Substitutions in a minibinder against a Haloarchaeobius universal stress protein

The target was a universal stress protein from Haloarchaeobius, possibly a single domain of it.

Target sequence: MYRILAAVGTDIERARTQVEYIRNLPDASTNVAVTIVHSYVEEDDANTPVDESLPPEESDAVIEVRSQLEAHDIEVDKQEIYSPVDRGILDAAEDVGAEQIVIAGRKRTPVGKALFGSTTQSVLLRSDIPVVVTGVPE

Starting binder: GRERLEKMRQIFEEAYEEAKERAEEFDEEDLDPEEAEDIFFDMMEEFAETASPGDWPFVFTPEELRLFREFMEELEEVVKEKKKKSQ

Backbone model:
């Protein structure tokens, strides 16, 4: 079983890019298991407003990812992480024996700011396993 | 794919050479480890901005991540050597 750690924030469009990548892996329904962590990667993104009305464990994005992956018969579980988010992602990957980390890239803005938020950059600098950054081309 | 991996390797090399040139030409205030990282990721993003739909997602292999860290460690050494000489 190939285990993926998916760092899912609050942006549903970004979360959908992670689902699209994972569900299209070879024989994903039989060979892939996913651990979701609530990374709040978007909270490190200056372009994403914080919505205090939504509890973290009830993110529409996490619900969407779980629902779509399970609809494709992909085994999904969830694990809590703690601040700082980059260390939390790396620790969770080690704890569950993940073989790959999947993070959604930042949305392009009119000012053309970075594809990689500070959390993603930190993970890239420290990970000993493959890191996949998903997104949509402009 | 293989073409994407080659692009990423070249990005690492170009970013390293750019940061090294800045360290050799400017004082330490323009280049500490955090600023070197910013330059490196800026270069990676410039190349990613030309990405086509076939280039997504960006996959970083363990070998590329180790190479990336080696470049960053060498850059930190350049900054440290510059500070020794300026003192």
């Amino acid at each position: 079983m190939y285990r993926i750690l998916a760092a899912v924030g609050t942006d549903i469009e970004r979360a959908r890019t992670q689902v699209e990548y994972i569900r299209n892996l070879p024989d994903a329904s039989t060979n892939v298991a996913v651990t979701i962590v609530h990374s709040y990667v978007e909270e490190d993104d200056a372009n994403t407003p914080v919505d205090e009305s939504l509890p973290p464990e009830e993110s529409d994005a996490v619900i969407e990812v779980r629902s779509q992956l399970e609809a494709h018969d992909i085994e999904v579980d969830k694990q809590e992480i703690y601040s700082p988010v980059d260390r939390g992602i790396l620790d969770a990957a080690e704890d569950v024996g993940a073989e790959q980390i999947v993070i959604a890239g930042r949305k392009r803005t009119p000012v053309g700011k970075a594809l990689f938020g500070s959390t993603t950059q930190s993970v890239l600098l420290r990970s000993d396993i493959p890191v996949v950054v998903t997104g949509v081309p402009e | 794919g293989r073409e994407r991996l080659e692009k990423m390797r070249q990005i690492f090399e170009e970013a390293y050479e750019e940061a090294k040139e800045r360290a050799e030409e400017f004082d330490e205030e323009d280049l500490d480890p955090e600023e070197a990282e910013d330059i490196f990721f800026d270069m990676m993003e410039e190349f990613a901005e030309t990405a086509s739909p076939g280039d997504w997602p960006f996959v970083f292999t363990p070998e590329e991540l180790r190479l990336f860290r080696e470049f960053m460690e060498e850059l930190e050494e350049v900054v440290k050597e510059k500070k020794k000489k300026s003192q």

All structures and binding outcomes described here came from computed models of the interface, and none was measured.

The first variant was W56I+P57M+P62N+F68W. In the starting binder, Trp56 lay against the target's Leu115 and Thr134 to Val136, Pro57 against its Tyr21, Val132 and Thr134, Pro62 against its Ile129 and Pro130, and Phe68 against its Leu125. Predicted affinity was far lower. The binder could not be placed reliably, so no single substitution could be blamed.

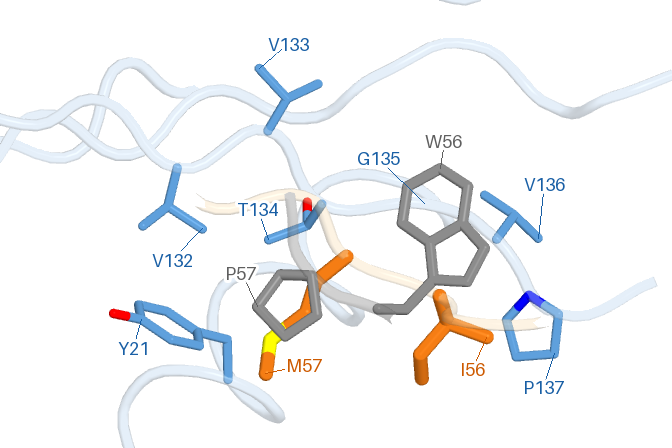
W56I and P57M near target Tyr21 and Val132 to Pro137, with old side chains gray, new ones orange and target residues blue. Throughout, dashed lines are the polar contacts of just the one model drawn; some don't hold up in repeat predictions, and the text doesn't count them.

In E45I+R69K, the binder gave up Glu45, which touched the target's Ala114 to Phe116 loop and hydrogen-bonded to its backbone, and Arg69, which bonded to the backbone of target Leu125 and Ser127 and formed a salt bridge with Asp128. The pair was predicted to be harmful. Ile45 made no lasting contact and Lys69 only grazed Leu125. An isoleucine side chain cannot accept hydrogen bonds, which may have left the loop unanchored.

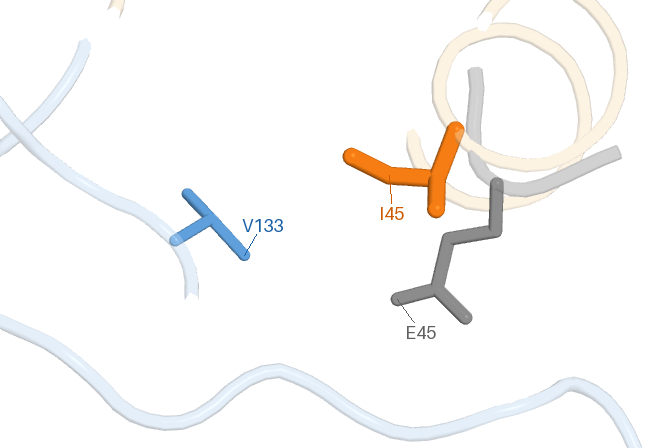
E45I with target Val133, the old binder overlaid on the new pose.

D42S+P57Y changed Asp42, which had no regular partner, and Pro57, the binder strand's contact with target Tyr21, Val132 and Thr134. Predicted affinity was essentially unchanged, and the starting design remained the parent. Ser42 was also unengaged, while Tyr57 covered the same residues as proline, suggesting room for a larger ring.

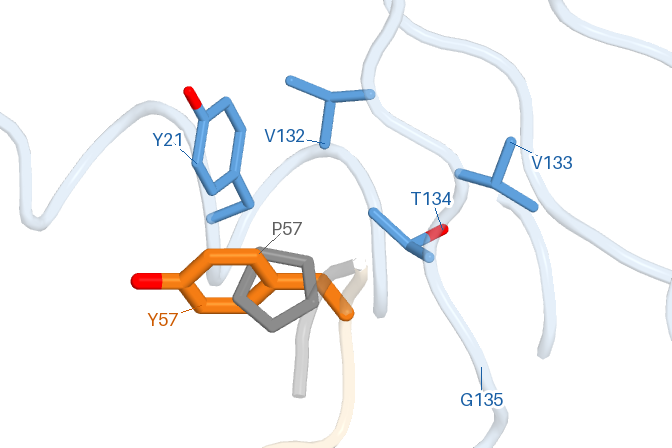
P57Y beside target Tyr21 and Val132 to Gly135.

W56G+R69K removed the binder's tryptophan from target Leu115 and Thr134 to Val136, along with the arginine that paired with target Asp128. The combination was predicted to be harmless, though it was not kept. Both new residues made only glancing contact, but binder Asp55 gained a backbone hydrogen bond with target Gly135, perhaps in compensation. Because R69K was tolerated here, E45I became the likelier cause of the earlier loss.

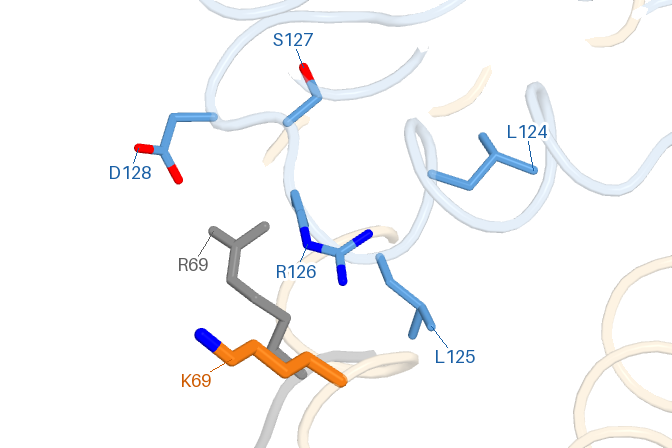
R69K near target Leu124 to Asp128.

Next came E45D+F58V+F60L+R69A. Besides the binder's polar contacts at Glu45 and Arg69, it altered Phe58 and Phe60, whose backbones paired with target Val133 and Val131; the Phe60 ring also met target Phe116, Leu124 and Val133. This variant was predicted to bind much more weakly. No dependable pose emerged, possibly because both helices and the strand were trimmed at once.

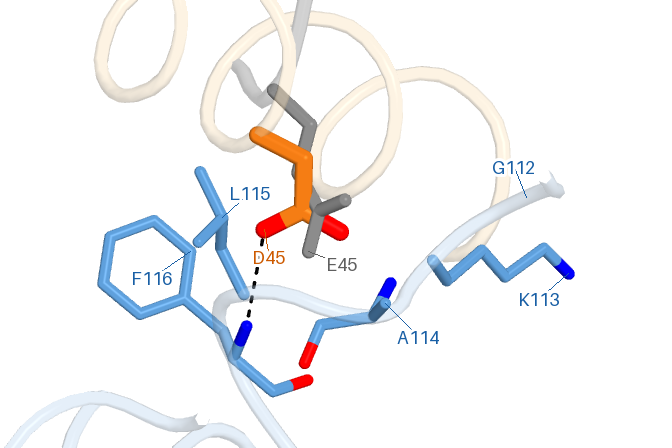
E45D by the target loop from Gly112 to Phe116.

In E37A+F58L, the outgoing Glu37 had only brushed target Leu125, and Phe58 had contributed through its backbone bond to target Val133. The changes were expected neither to help nor to hurt, and the parent stayed. Ala37 made no contact, while Leu58 kept the backbone bond and reached target Phe116. Position 58 apparently did not need an aromatic ring.

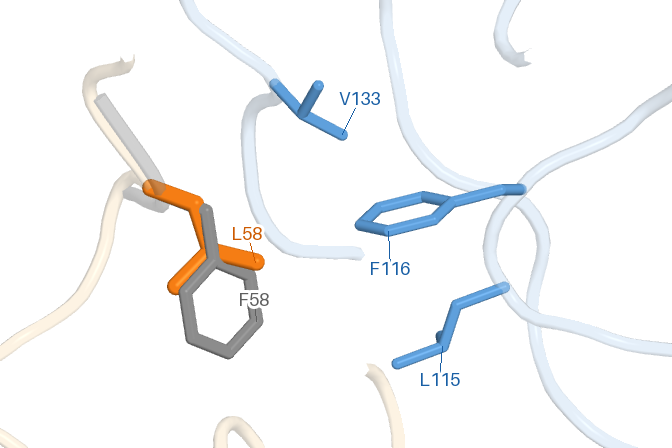
F58L with target Leu115, Phe116 and Val133.

A51G+F68Y altered the binder's Ala51, which had no steady contact, and Phe68, which rested on target Leu125. Predicted affinity was lower. Tyr68 touched both Leu124 and Leu125, so lost contacts did not explain the result. A hydroxyl may have suited those leucines poorly, or glycine may have loosened the binder's second helix.

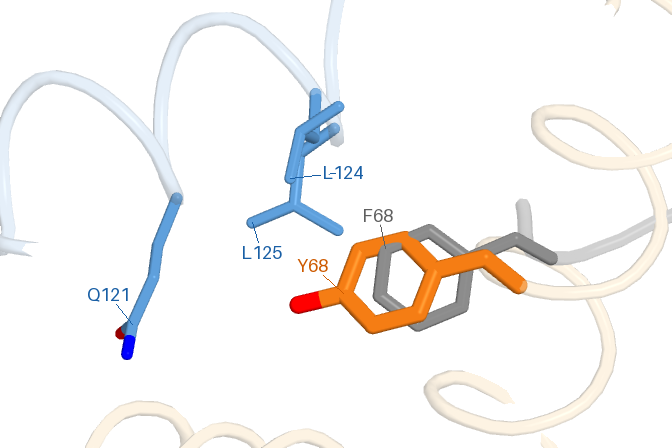
F68Y near target Gln121, Leu124 and Leu125.

E37R+D55V+W56G+P57Y replaced the binder's Glu37 at the edge of target Leu125, the unengaged Asp55, and Trp56 and Pro57 along the target's Val132 to Val136 stretch. The variant was predicted to bind more tightly and became the parent. Arg37 hydrogen-bonded to target Gln121, Val55 skimmed Glu138, Gly56 formed backbone bonds with Gly135 and Val136, and Tyr57 kept the proline's partners. Flexible glycine plausibly let the strand pairing extend. Yet W56G and P57Y had each appeared in a neutral variant, so the gain could not be assigned to either.

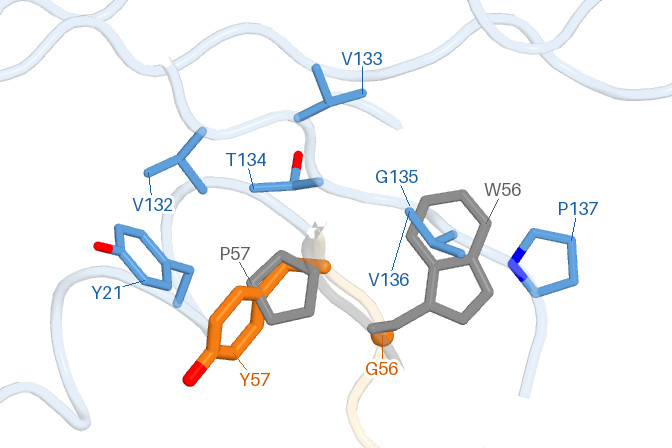
W56G and P57Y along target Val132 to Pro137, with Tyr21.

On that parent, R37H+E45D+V55L+R69M changed the binder residues holding target Gln121, the Ala114 to Phe116 loop and Asp128, as well as the lightly engaged Val55. It was expected to hurt badly. His37 and Leu55 made no stable contact, and Met69 merely lay on target Leu125. Asp45 retained Leu115 and paired with target Arg108, but lost Ala114 and Phe116. Shorter reach at 37 and 45 may have added to the loss of polar bonds at 69.

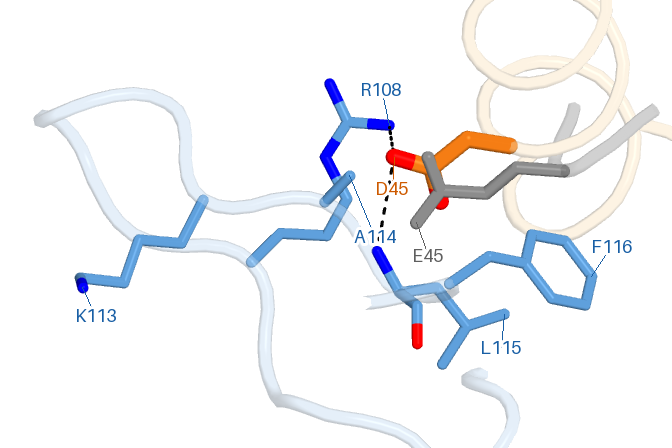
E45D with target Arg108 and Lys113 to Phe116.

A48H+Y57H+R69K involved binder Ala48, just within reach of target Phe116 and Val136, Tyr57 on target Tyr21, Val132 and Thr134, and Arg69 by target Asp128. Weaker binding was predicted. His57 kept the tyrosine's partners, His48 had none, and Lys69 again made scant contact. Binder Glu45 also slipped off Ala114 and Phe116, so the bulkier residue at 48 may have disturbed the fit near that loop.

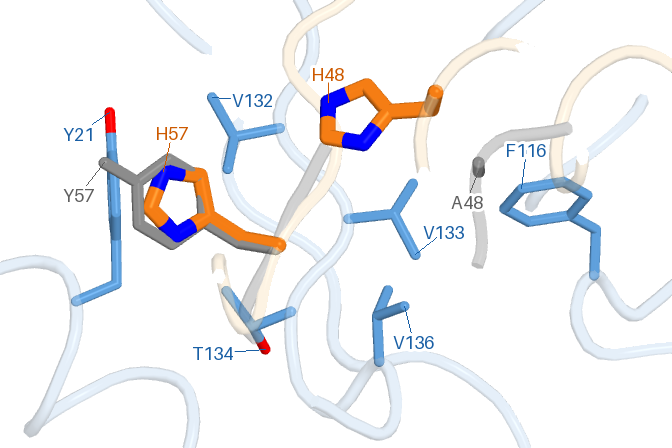
Y57H and A48H near target Tyr21, Phe116, Val132 to Thr134 and Val136.

A23I+D42S+F68L combined two binder positions without steady target contact and Phe68, which in this parent sat on target Leu124. The set was predicted to be helpful, and all three substitutions were carried forward. Leu68 met both Leu124 and Leu125, while binder Asp38 gained a hydrogen bond to target Gln121 and Met44 settled on target Phe116. A compact aliphatic side chain may have fitted the leucines better than a ring, although Ile23 or Ser42 could have acted indirectly.

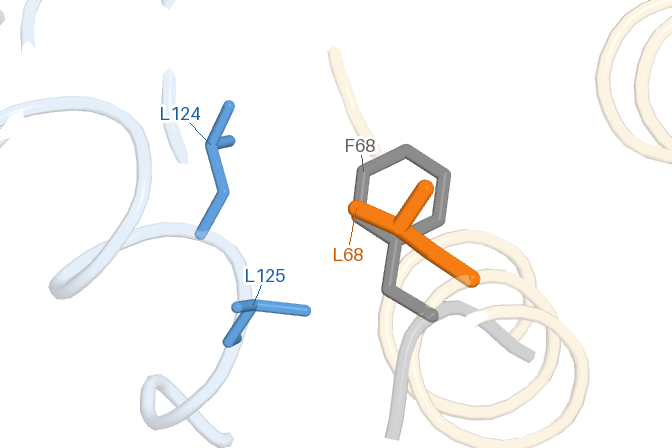
F68L against target Leu124 and Leu125.

R37I+R69W exchanged the two binder arginines that flanked target Leu125, one bonded to Gln121 and the other to Asp128 and the nearby backbone. Predicted affinity dropped sharply. Ile37 lost touch with the target, while Trp69 spread over Leu125 to Ser127 and made backbone hydrogen bonds, but no salt bridge. Broad contact by the indole seemingly did not make up for the lost polar interactions.

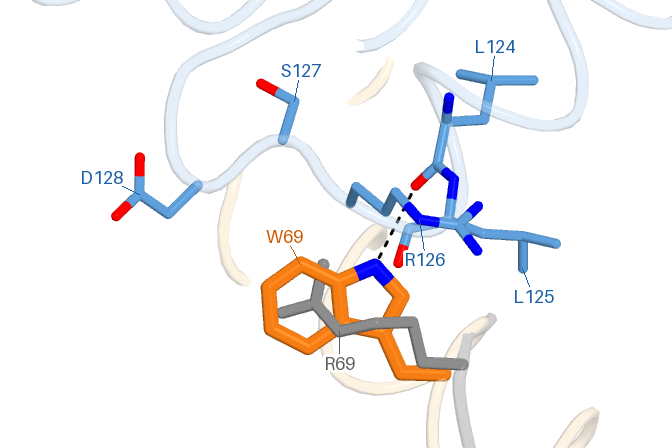
R69W beside target Leu124 to Asp128.

With M44E+P62F+R69N, the binder's Met44 on target Phe116, Pro62 on target Ile129 and Pro130, and Arg69 at target Asp128 were all replaced. This was predicted to be very harmful. Glu44 shifted to target Thr109 and Leu115, Phe62 moved to Asp128, and Asn69 held only Leu125. Binder Arg37 also lost Gln121. Putting a charge beside the hydrophobic Phe116 may have displaced the second helix.

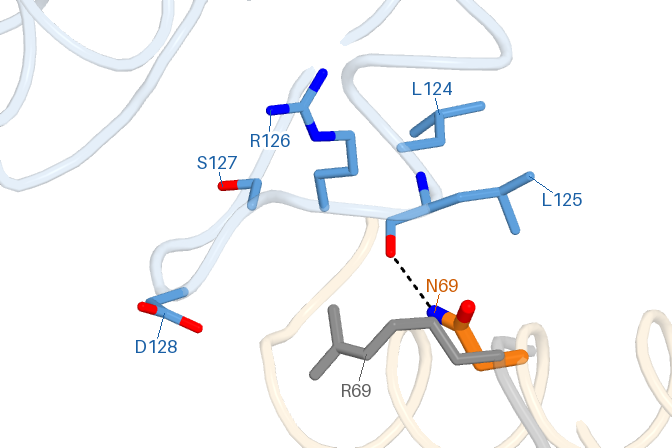
R69N near target Leu124 to Asp128.

E49A+F58M took away the binder's Glu49, which formed a salt bridge with target Arg108, and Phe58, which was backbone-bonded to target Val133. Predicted affinity was higher, making this the new parent. Ala49 had no partner, but Met58 kept the backbone bond and packed against target Phe116 and Val136. Binder Asp38, Ser42 and Glu45 all gained contacts with the Ala114 to Phe116 loop. Methionine's flexibility may have let that region close up, though its effect was not separated from that of E49A.

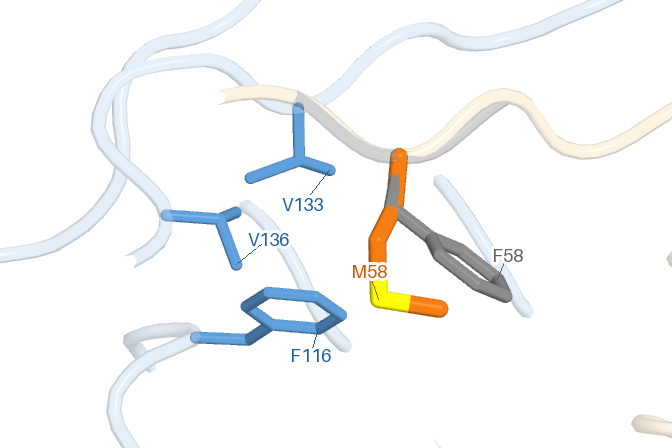
F58M among target Phe116, Val133 and Val136.

F41M+E45R+Y57F+L65E spanned the interface. Binder Phe41 had contacted target Phe116, Gln121, Leu124 and Leu125; Glu45 had held the loop backbone; Tyr57 had covered target Tyr21, Val132 and Thr134; and Leu65 had met target Leu124 and Ser127. Much weaker binding was predicted, with no trustworthy pose. Reversing the charge at 45 and placing a carboxylate near Leu124 were both plausible causes.

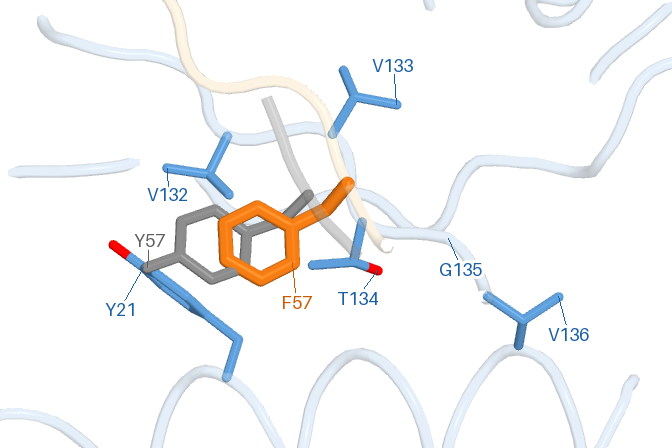
Y57F beside target Tyr21 and Val132 to Val136.

In F60L+R69W, binder Phe60 had packed on target Phe116 and Leu124, and Arg69, in this parent, engaged only target Leu125 and its backbone. The pair was expected to hurt. Leu60 kept Leu124 and the backbone bond to target Val131 but no longer reached Phe116, and Trp69 lay on Leu125 without a hydrogen bond. Leucine was perhaps too short to bridge the hydrophobic patch.

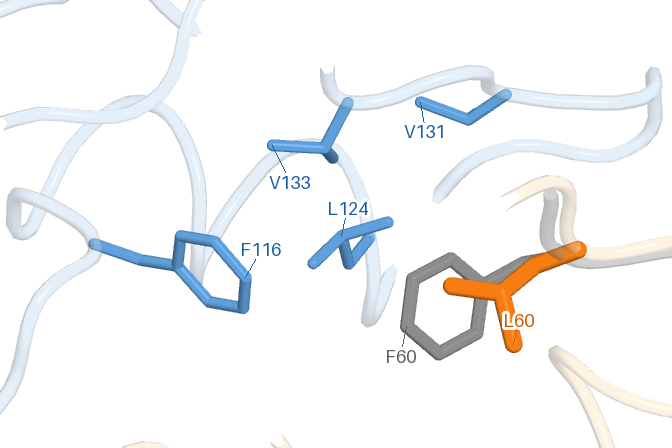
F60L with target Phe116, Leu124, Val131 and Val133.

R37E+D38A+F41M altered three binder residues around target Gln121. Arg37 and Asp38 had hydrogen-bonded to it, Asp38 also to the backbone of target Ala114, and Phe41 had linked target Phe116 with Leu124 and Leu125. Predicted affinity was far lower. Glu37 found a salt bridge with target Arg126, but Ala38 made no contact and Met41 missed Phe116. The new charge pair probably could not replace the combined hold on Gln121 and the loop.

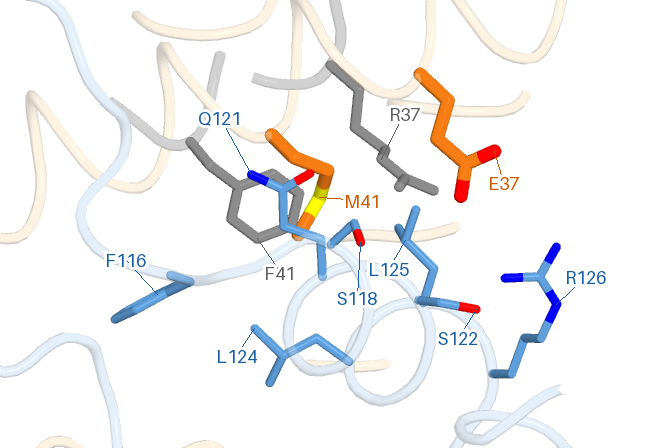
F41M and R37E near target Phe116, Gln121, Leu124, Leu125 and Arg126.

M58L+P62G changed the binder's Met58, on target Phe116 and Val136, and Pro62, on target Ile129 and Pro130. The variant was predicted to bind more weakly. Leu58 preserved the methionine's contacts, whereas Gly62 only skirted target Asp128 and Pro130. Since leucine had been tolerated at 58 before, the loss of proline's packing and rigidity at the start of the third helix was the likelier cause.

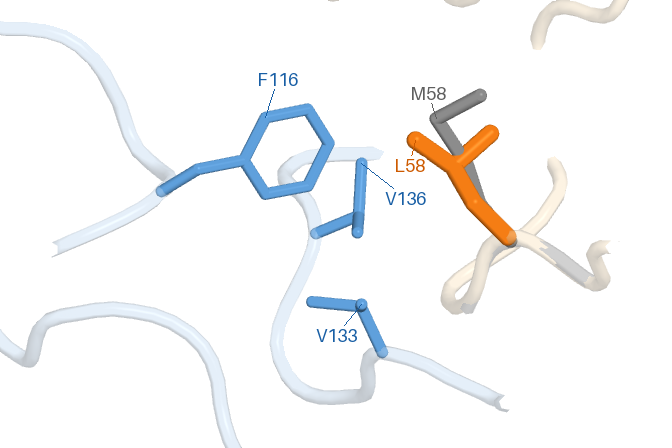
M58L with target Phe116, Val133 and Val136.

R37N+D38Q+V59K+L65Y replaced both binder residues bonded to target Gln121, along with Val59 on target Val132 and Leu65 on target Leu124 and Ser127. The substitutions were predicted to be severely harmful. The pose was too uncertain to interpret, though a charge beside Val132 or a large ring at 65 could have disrupted packing.

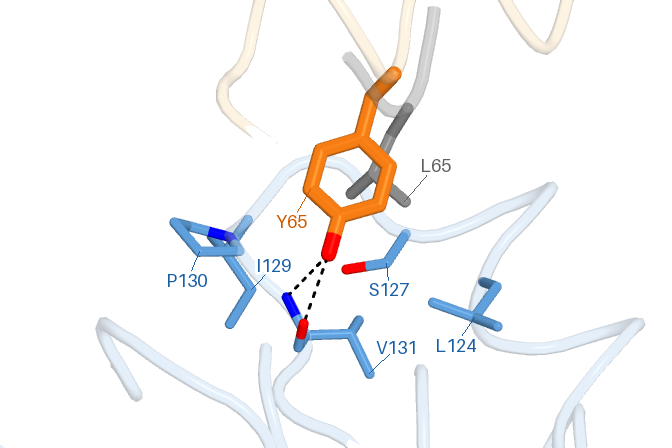
L65Y near target Leu124, Ser127 and Ile129 to Val131.

The best design overall was the parent produced by E49A+F58M, which carried A23I+E37R+D42S+E49A+D55V+W56G+P57Y+F58M+F68L relative to the start. It was predicted to bind far more tightly than the starting binder, with a confidently modelled interface.

Final binder: GRERLEKMRQIFEEAYEEAKERIEEFDEEDLDPEEARDIFFSMMEEFAATASPGVGYMVFTPEELRLLREFMEELEEVVKEKKKKSQ

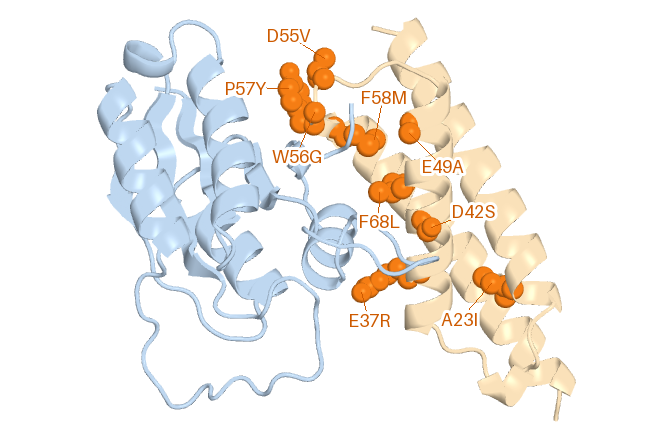
The final complex, with the target pale blue, the binder pale orange and side chains that differ from the start as orange spheres.

The predictions favored a binder that paired its backbone with the target's Val131 to Val136 stretch and covered the hydrophobic patch of Phe116, Leu124 and Leu125. Along the binder's loop and strand, that meant glycine at 56, a ring such as tyrosine at 57, valine at 59, a flexible hydrophobic residue at 58 and phenylalanine at 60, followed by proline at 62. From the binder's helices, Phe41, Met44, Leu65 and Leu68 completed the patch. Around it, the favored polar contacts were Arg37 and Asp38 with target Gln121, and Glu45 with the backbone of target Leu115 and Phe116. Arg69 was the safest choice beside target Leu125, although lysine was tolerated once, and the salt bridge to target Arg108 appeared dispensable.

The predictions disfavored variants that replaced binder Glu45 or Pro62, shrank Phe41 or Phe60, put charges at 44, 59 or 65, or enlarged the ring at 68. Every variant combined several substitutions, so these preferences were inferred from combinations and not established one position at a time.